Changing a nanobody against a DUF5615 domain protein

A tyrosine on a short strand marks this site, with a helix on one side and a cluster of charged residues on the other. The target is a DUF5615 domain-containing protein from a Candidatus Pacearchaeota archaeon, and the binder is a nanobody. Every structure and every effect on binding here is computed, not measured.

Target sequence: MLKTKFLSDEDVDARLVKYLIKEGVDISYGEKGLNNSKLYSFACEENRAILTRDKDFLNTEFFSASNLPLILVLRIHPPELSKLKPKVLNFIKNLSEDKLRKTWELREEGAILVGT

Starting nanobody: QVQLQESGGGLVQAGGSLRLSCTVSGRSFRSSGMGWFRQAAGKGREFVAAMMWSLDITYHTDSVKGRFTISKDSAKNTMYLQMNSLKPEDTAVYYCAHASSFLGIRDPSGVDNWGQGTQVTVSS

Predicted structure:
Amino acid sequence: MLKTKFLSDEDVDARLVKYLIKEGVDISYGEKGLNNSKLYSFACEENRAILTRDKDFLNTEFFSASNLPLILVLRIHPPELSKLKPKVLNFIKNLSEDKLRKTWELREEGAILVGT
Amino acid sequence: QVQLQESGGGLVQAGGSLRLSCTVSGRSFRSSGMGWFRQAAGKGREFVAAMMWSLDITYHTDSVKGRFTISKDSAKNTMYLQMNSLKPEDTAVYYCAHASSFLGIRDPSGVDNWGQGTQVTVSS
């Protein structure tokens, strides 16, 4: 089983992050005020996947997933905690090597690979 | 690299209080977990308390719950351990600790960086 580490953008609900920590996910929460470039650089340095609600991370030419475990962009609207918890935890707990170094959208219907 | 410097140790009578400080330098986003360990003479380093720097998550070992409080001042890049109702068995060298993984901060083997330590002595 993969033990992927995560870094959460501050736009992700802190209650979701606290839940993931309680469930044993190695996840850090980004400092307030980080711009996307600094968050990305830190994630690459720490070898952490990015968890974010910011659609800017869907731009794979600017935010390449090749330099970190993966990028997961939450696209569930409205962002109800009761929906987010099981979907995010399930994605993380069922990670396989074929999902690494890729950008994913997590929608109501499931995880969608962003163009390669 | 994260660098850690403790201060505030000393001699205190049982029932007294001390506040330890840990100044963090070389600040980076790698400071996911910060905590305190202690080492009594002839023993290994024992987990005392931890916090996640970016969230309001704290954890204290059972023997210090209600007596010790971990906190921070982000403007000063300083972590604190407020120690109240001190007992002779709290006598130890106290170490500030950093781990890039908060889950790893509770075990000495999960610590990435250590301070030099500060002696706390509680007389009966």
């Amino acid at each position: 089983m993969l033990k992927t580490k995560f870094l959460s953008d501050e736009d992700v609900d802190a209650r979701l992050v606290k839940y993931l920590i309680k469930e044993g996910v190695d996840i850090s929460y980004g400092e307030k005020g980080l711009n996307n470039s600094k968050l990305y650089s830190f994630a690459c340095e720490e070898n952490r996947a990015i968890l974010t609600r910011d659609k800017d991370f869907l731009n794979t030419e600017f935010f390449s997933a090749s330099n970190l475990p993966l990028i997961l962009v939450l696209r569930i609207h409205p962002p109800e905690l009761s929906k987010l918890k099981p979907k995010v935890l399930n994605f993380i707990k069922n990670l396989s090597e074929d999902k690494l170094r890729k950008t994913w959208e997590l929608r109501e219907e499931g995880a969608i690979l962003v163009g390669t | 690299q994260v660098q850690l410097q403790e201060s505030g140790g000393g001699l205190v009578q049982a029932g007294g209080s001390l506040r330890l400080s840990c100044t963090v330098s070389g600040r980076s986003f790698r400071s996911s977990g910060m905590g305190w360990f202690r080492q009594a003479a002839g023993k290994g380093r024992e987990f005392v308390a931890a916090m996640m720097w970016s969230l309001d998550i704290t954890y204290h070992t059972d023997s210090v719950k209600g007596r010790f409080t971990i906190s921070k001042d982000s403007a000063k890049n300083t972590m604190y351990l407020q120690m109240n109702s001190l007992k002779p068995e709290d006598t130890a060298v106290y170490y500030c600790a950093h781990a890039s993984s908060f889950l790893g901060i509770r075990d000495p083997s999960g610590v990435d960086n250590w301070g030099q330590g500060t002696q706390v002595t509680v007389s009966s």

Numbering runs sequentially along each chain, without an antibody scheme. Residues belong to the binder unless marked as the target's. Each variant is built on and compared with the running best, initially the starting nanobody.

1. Q: In CDR3, the backbone of S100 hydrogen-bonds to target R48, and S101 bonds to target D26. Does S100->A + S101->Q raise predicted binding? A: It doesn't; it lowers it sharply. The variant has no reliable placement on the target. Small hydroxyl side chains may suit this polar patch, but the paired changes cannot be judged separately.

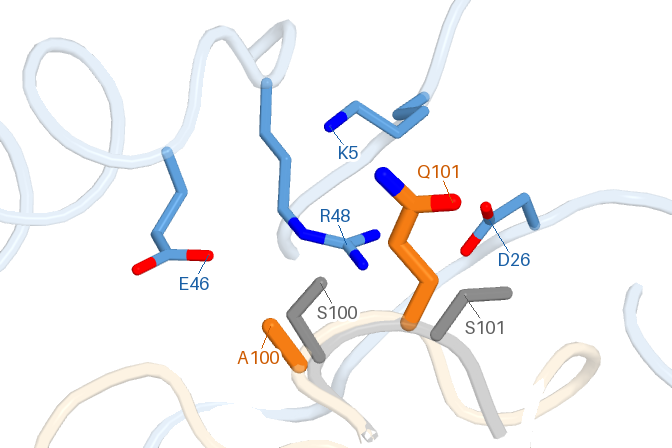
S100->A + S101->Q on the earlier pose near target D26 and R48, with old side chains gray, new ones orange and target residues blue. Dashes in these pictures mark polar contacts in a single prediction; the text counts only contacts that most of the models share.

2. Q: F29 in CDR1 has no steady contact with the target. How does predicted affinity respond to F29->L? A: It falls, and the binding pose becomes uncertain. With no direct contact to lose, the effect may come through the shape of the loop.

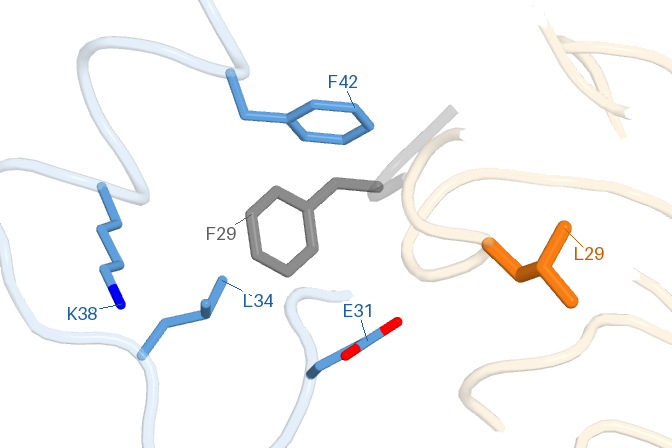
F29->L on the earlier pose, near target L34 and F42.

3. Q: L55 in CDR2 rests against target Y29, and L103 in CDR3 against target G24 and D26. Does predicted binding drop with L55->I + L103->P? A: Yes, it drops steeply, and no dependable pose emerges. Isoleucine branches closer to the backbone and proline restricts it, so either could disturb the fit.

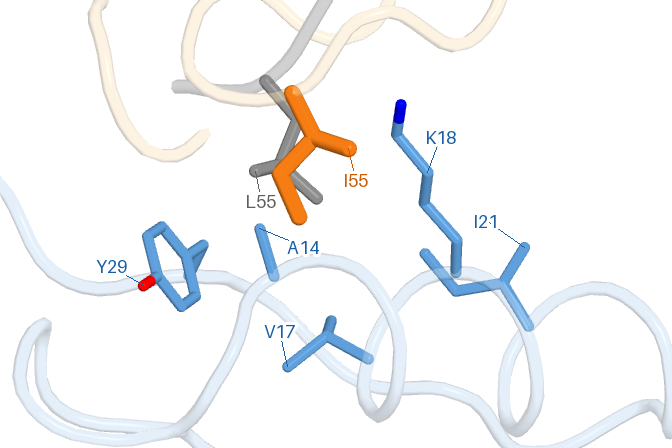
L55->I beside target K18, I21 and Y29.

4. Q: Does F29->I, at the CDR1 position with no lasting target contact, raise predicted binding? A: It doesn't; it lowers it greatly, leaving the placement unresolved. Neither aliphatic replacement stands in for phenylalanine in the starting design, and the contacts do not show why.

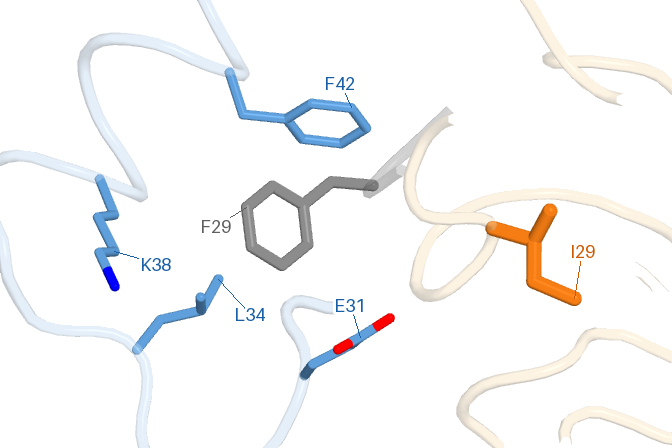
F29->I on the earlier pose, near target E31 and F42.

5. Q: S100 meets target R48 through a backbone hydrogen bond. What does S100->W do to predicted affinity? A: Affinity falls, and the nanobody has no convincing position on the target. A bulky indole may be hard to accommodate where the backbone approaches so closely.

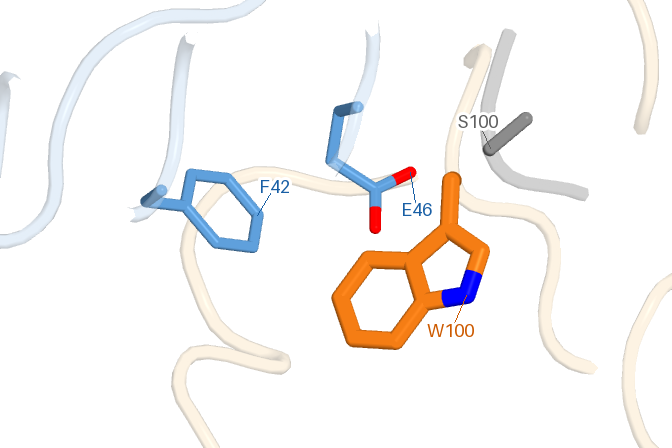
S100->W near target F42 and E46.

6. Q: I57 in CDR2 lies against K18 on the target's helix. Does I57->L weaken predicted binding? A: No, binding climbs, and this variant becomes the running best. L57 packs against target I21, while L55 gains contact with target A14. Moving the branch point outward probably fits the helix's nonpolar surface better.

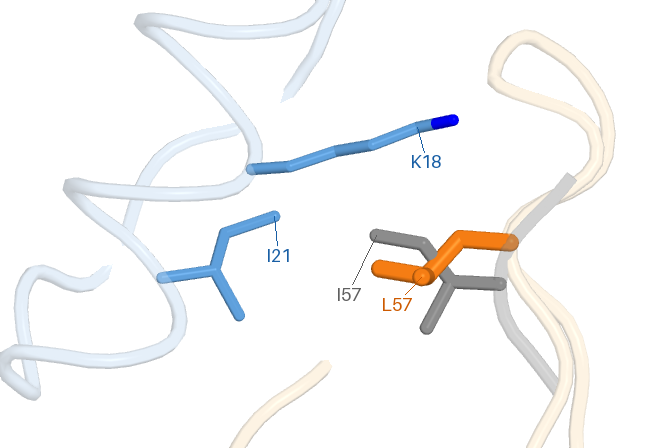
I57->L beside target K18 and I21.

7. Q: S31 in CDR1 touches target F42 and hydrogen-bonds through its backbone to target S28, as well as to the backbone of target Y29. Does S31->R raise predicted binding? A: It does, and the change is carried forward. R31 packs on target L7 and F42 and forms salt bridges with target E31 and E46, although nearby binder residues lose some packing. Arginine plausibly suits this patch because its stem can cover nonpolar groups while its tip reaches the acids.

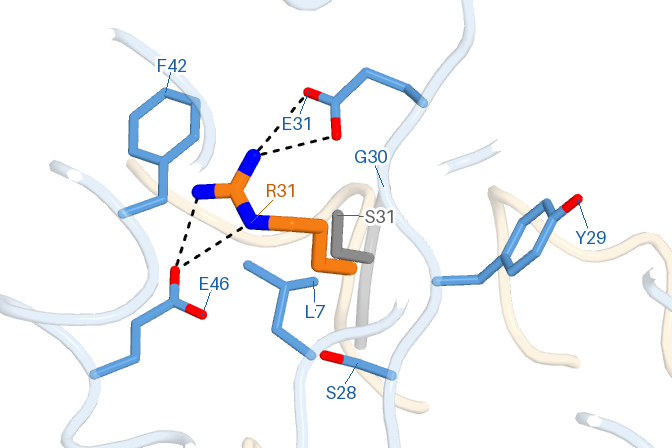
S31->R among target L7, E31, F42 and E46.

8. Q: M52 in CDR2 packs against target I21 and S28, while D107 in CDR3 has no steady target contact. How does predicted affinity change with M52->D + D107->N? A: It rises, and both changes join the running best. Neither new residue holds a contact, but the pose shifts. R30 takes over target F42 and E46 from R31 and hydrogen-bonds to target S28, while R27 loses its salt bridge to target E45. The benefit may lie in this rearrangement, and neither change can be credited alone.

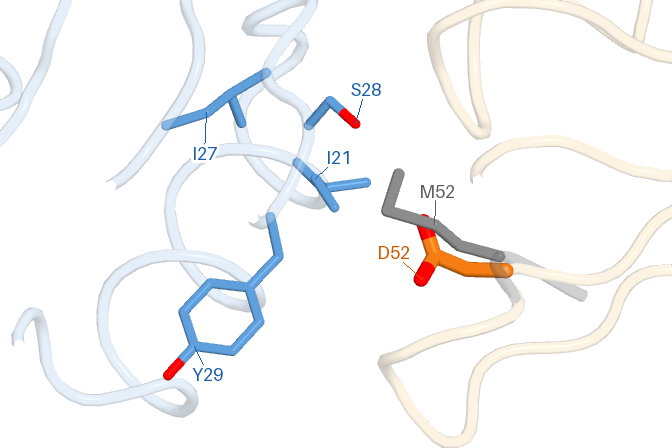
M52->D near target I21 and S28.

9. Q: S109 in CDR3 makes no regular contact with the target. Does predicted binding drop with S109->N? A: No, it holds steady, and the running best stays. N109 is also clear of the target, so this polar exchange probably has little to act on.

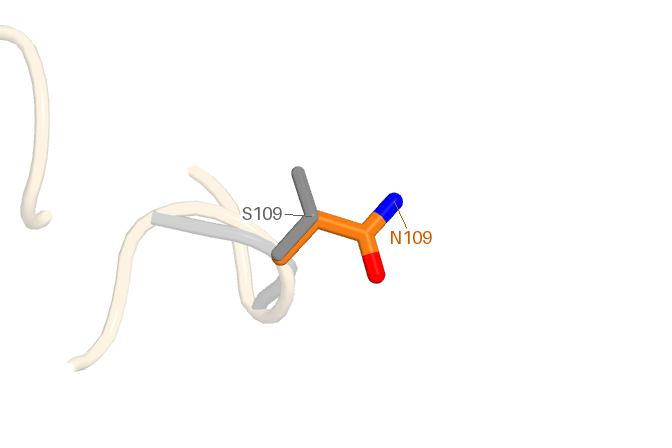
S109->N, with no target residue close enough to be drawn.

10. Q: F29 now just grazes target F42. Does F29->K raise predicted binding? A: It doesn't; binding is flat, and the change is not kept. K29 forms a salt bridge with target E45, and R30 gains packing on target E31. An exposed ion pair may barely repay the cost of shedding water. The earlier replacements at this position were made in a different design, so they are not directly comparable.

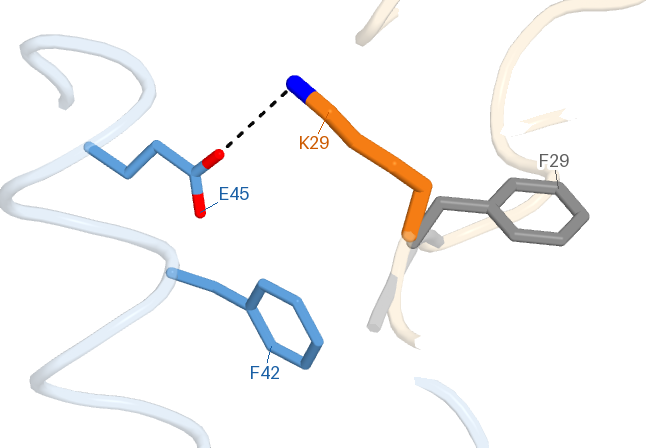
F29->K near target F42 and E45.

11. Q: S54 in CDR2 sits against target Y29. What happens to predicted affinity with S54->G? A: It falls. G54 hardly reaches the tyrosine. Removing the side chain likely costs packing and may also loosen the loop.

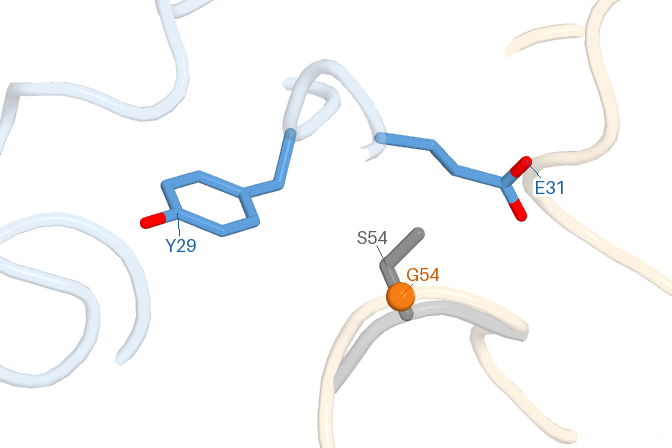
S54->G beside target Y29 and E31.

12. Q: L55 packs between target K18 and Y29. Does L55->F reduce predicted binding? A: Yes, by a wide margin. F55 keeps those partners and adds target A14, V17 and I21, but L57 loses target K18. The ring may crowd a space that leucine already fills, so touching more residues need not mean a better fit.

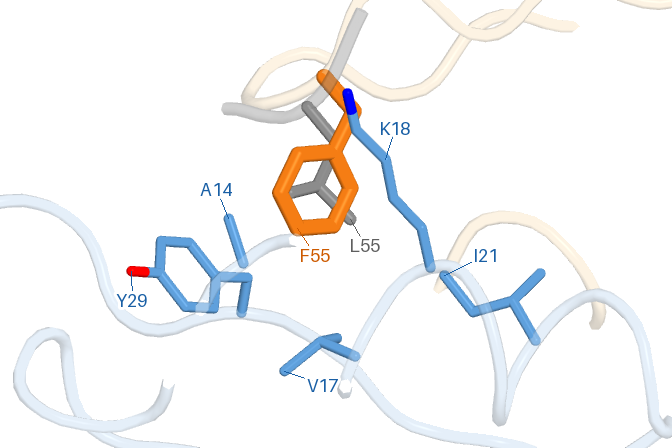
L55->F among target A14, V17, K18, I21 and Y29.

13. Q: D56 in CDR2 only brushes target K18. Does D56->E raise predicted binding? A: It doesn't; binding is about level, and the running best is unchanged. Despite its longer reach, E56 makes no steady contact with the lysine, which suggests that this acid stays peripheral.

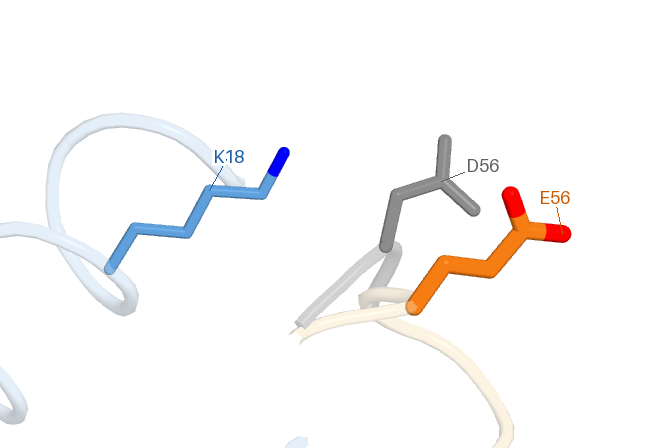
D56->E near target K18.

14. Q: L57 covers target K18 and I21. How does L57->A affect predicted affinity? A: It falls a long way, and the pose is no longer well defined. Alanine is probably too short to cover the helix, consistent with leucine's fit there mattering.

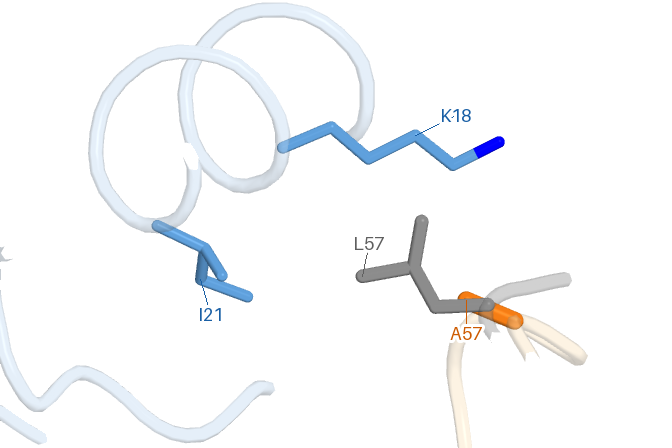
L57->A on the earlier pose, beside target K18 and I21.

15. Q: R30 packs on target L7 and F42, hydrogen-bonds to target S28 and pairs with target E46, though it lies near the like charge of target R48. S100 touches target E46 and hydrogen-bonds to target R48 and, by its backbone, to target S28. Does predicted binding drop with R30->N + S100->R? A: Yes, heavily. N30 only skims the surface. R100 keeps the backbone bond and forms a salt bridge with target E46, but both it and S101 lack the former bonds to target R48. S32 gains contacts with the target's strand. The new contacts apparently cannot replace the old network, though neither change is tested alone.

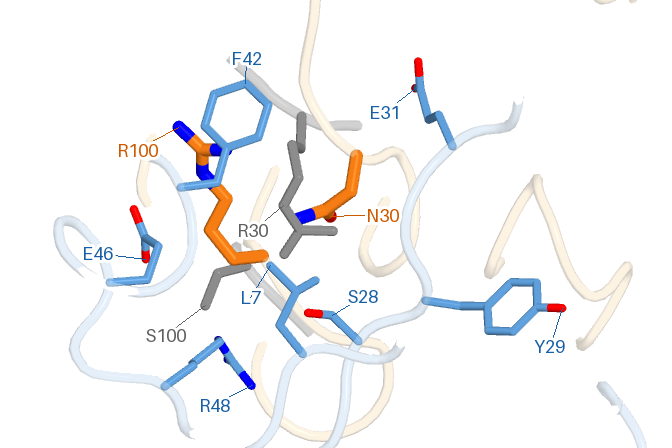
R30->N + S100->R near target S28, F42, E46 and R48.

16. Q: S54 leans on target Y29. Does S54->V raise predicted binding? A: It does, and this variant is the new running best. V54 packs against both Y29 and E31 of the target. Taken with the glycine result, this suggests that compact bulk beside the ring matters more than a hydroxyl.

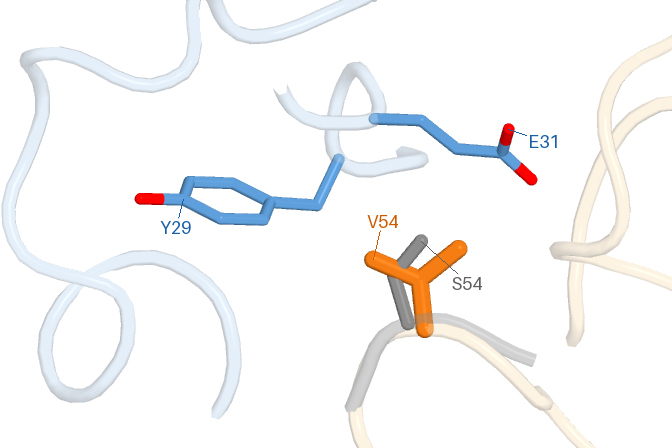
S54->V beside target Y29 and E31.

17. Q: S32 in CDR1 lightly touches target S28 and Y29. Which way does predicted affinity move with S32->G? A: It falls. The backbone of G32 hydrogen-bonds to target S28, but the pose shifts, and R31 replaces R30 against target L7, S28 and F42. Glycine's flexibility may let the loop settle into a less favorable arrangement.

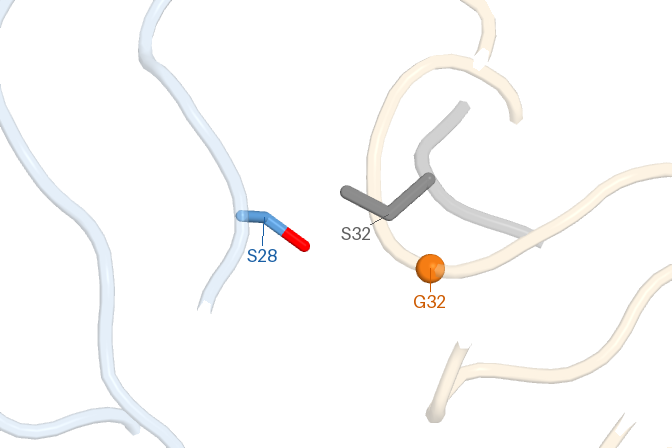
S32->G near target S28, with the old binder laid onto the new pose.

18. Q: R31 forms a salt bridge with target E31. Does predicted binding drop with R31->Y? A: Yes, it drops sharply. Y31 finds no stable contact, and R30 loses its hold on target L7 and S28. The positive charge likely both pairs with the acid and helps position the loop.

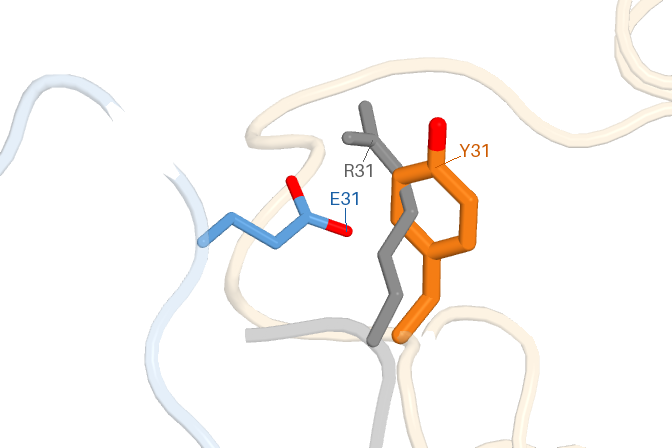
R31->Y near target E31.

19. Q: S100 contacts target S28, E46 and R48, while S101 hydrogen-bonds to target D26 and R48. Does S100->D + S101->Y raise predicted binding? A: It doesn't; it lowers it severely, with no trustworthy pose. Aspartate could be repelled by target E46, and tyrosine could be too large, but their effects are not separated.

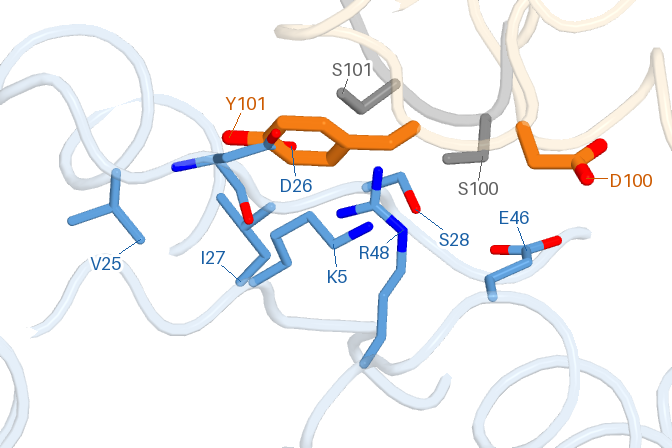
S100->D + S101->Y on the earlier pose, near target D26, S28, E46 and R48.

The best design overall is variant 16, carrying S31->R + M52->D + S54->V + I57->L + D107->N. Its interface is modelled with confidence, and its predicted binding is far better than that of the starting nanobody.

Final sequence: QVQLQESGGGLVQAGGSLRLSCTVSGRSFRRSGMGWFRQAAGKGREFVAAMDWVLDLTYHTDSVKGRFTISKDSAKNTMYLQMNSLKPEDTAVYYCAHASSFLGIRNPSGVDNWGQGTQVTVSS

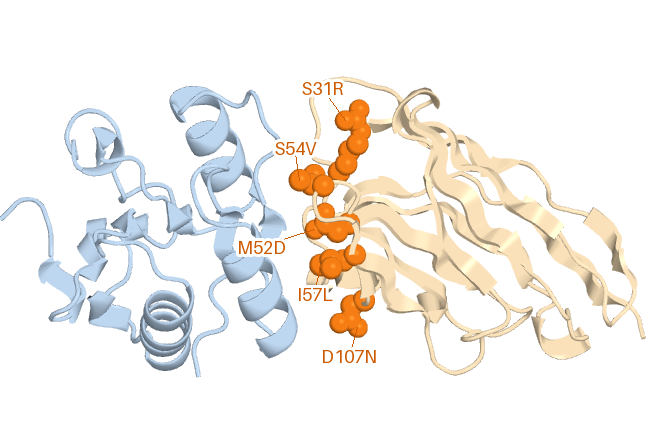
The final complex, with the target pale blue, the binder pale orange and side chains that differ from the start as orange spheres.

Around target Y29 and the helix bearing K18 and I21, the predictions favor moderately sized nonpolar side chains: valine at binder position 54 and leucines at 55 and 57. F102 and L103 add further cover over target I21. Trimming 54 to glycine or 57 to alanine, or enlarging 55 to phenylalanine, lowers predicted binding.

On the charged side, the predictions favor arginines in CDR1, with R30 lying over target L7 and F42 and reaching target E46, and R31 pairing with target E31. Tyrosine at 31 and glycine at 32 are disfavored. In CDR3, the small serines at 100 and 101 hydrogen-bond to target D26, S28 and R48. Every variant that replaces S100 fares worse, although S101 is never changed alone. An added salt bridge or a broader contact is not enough in itself: the predictions favor side chains that fit while keeping the neighboring loops in place.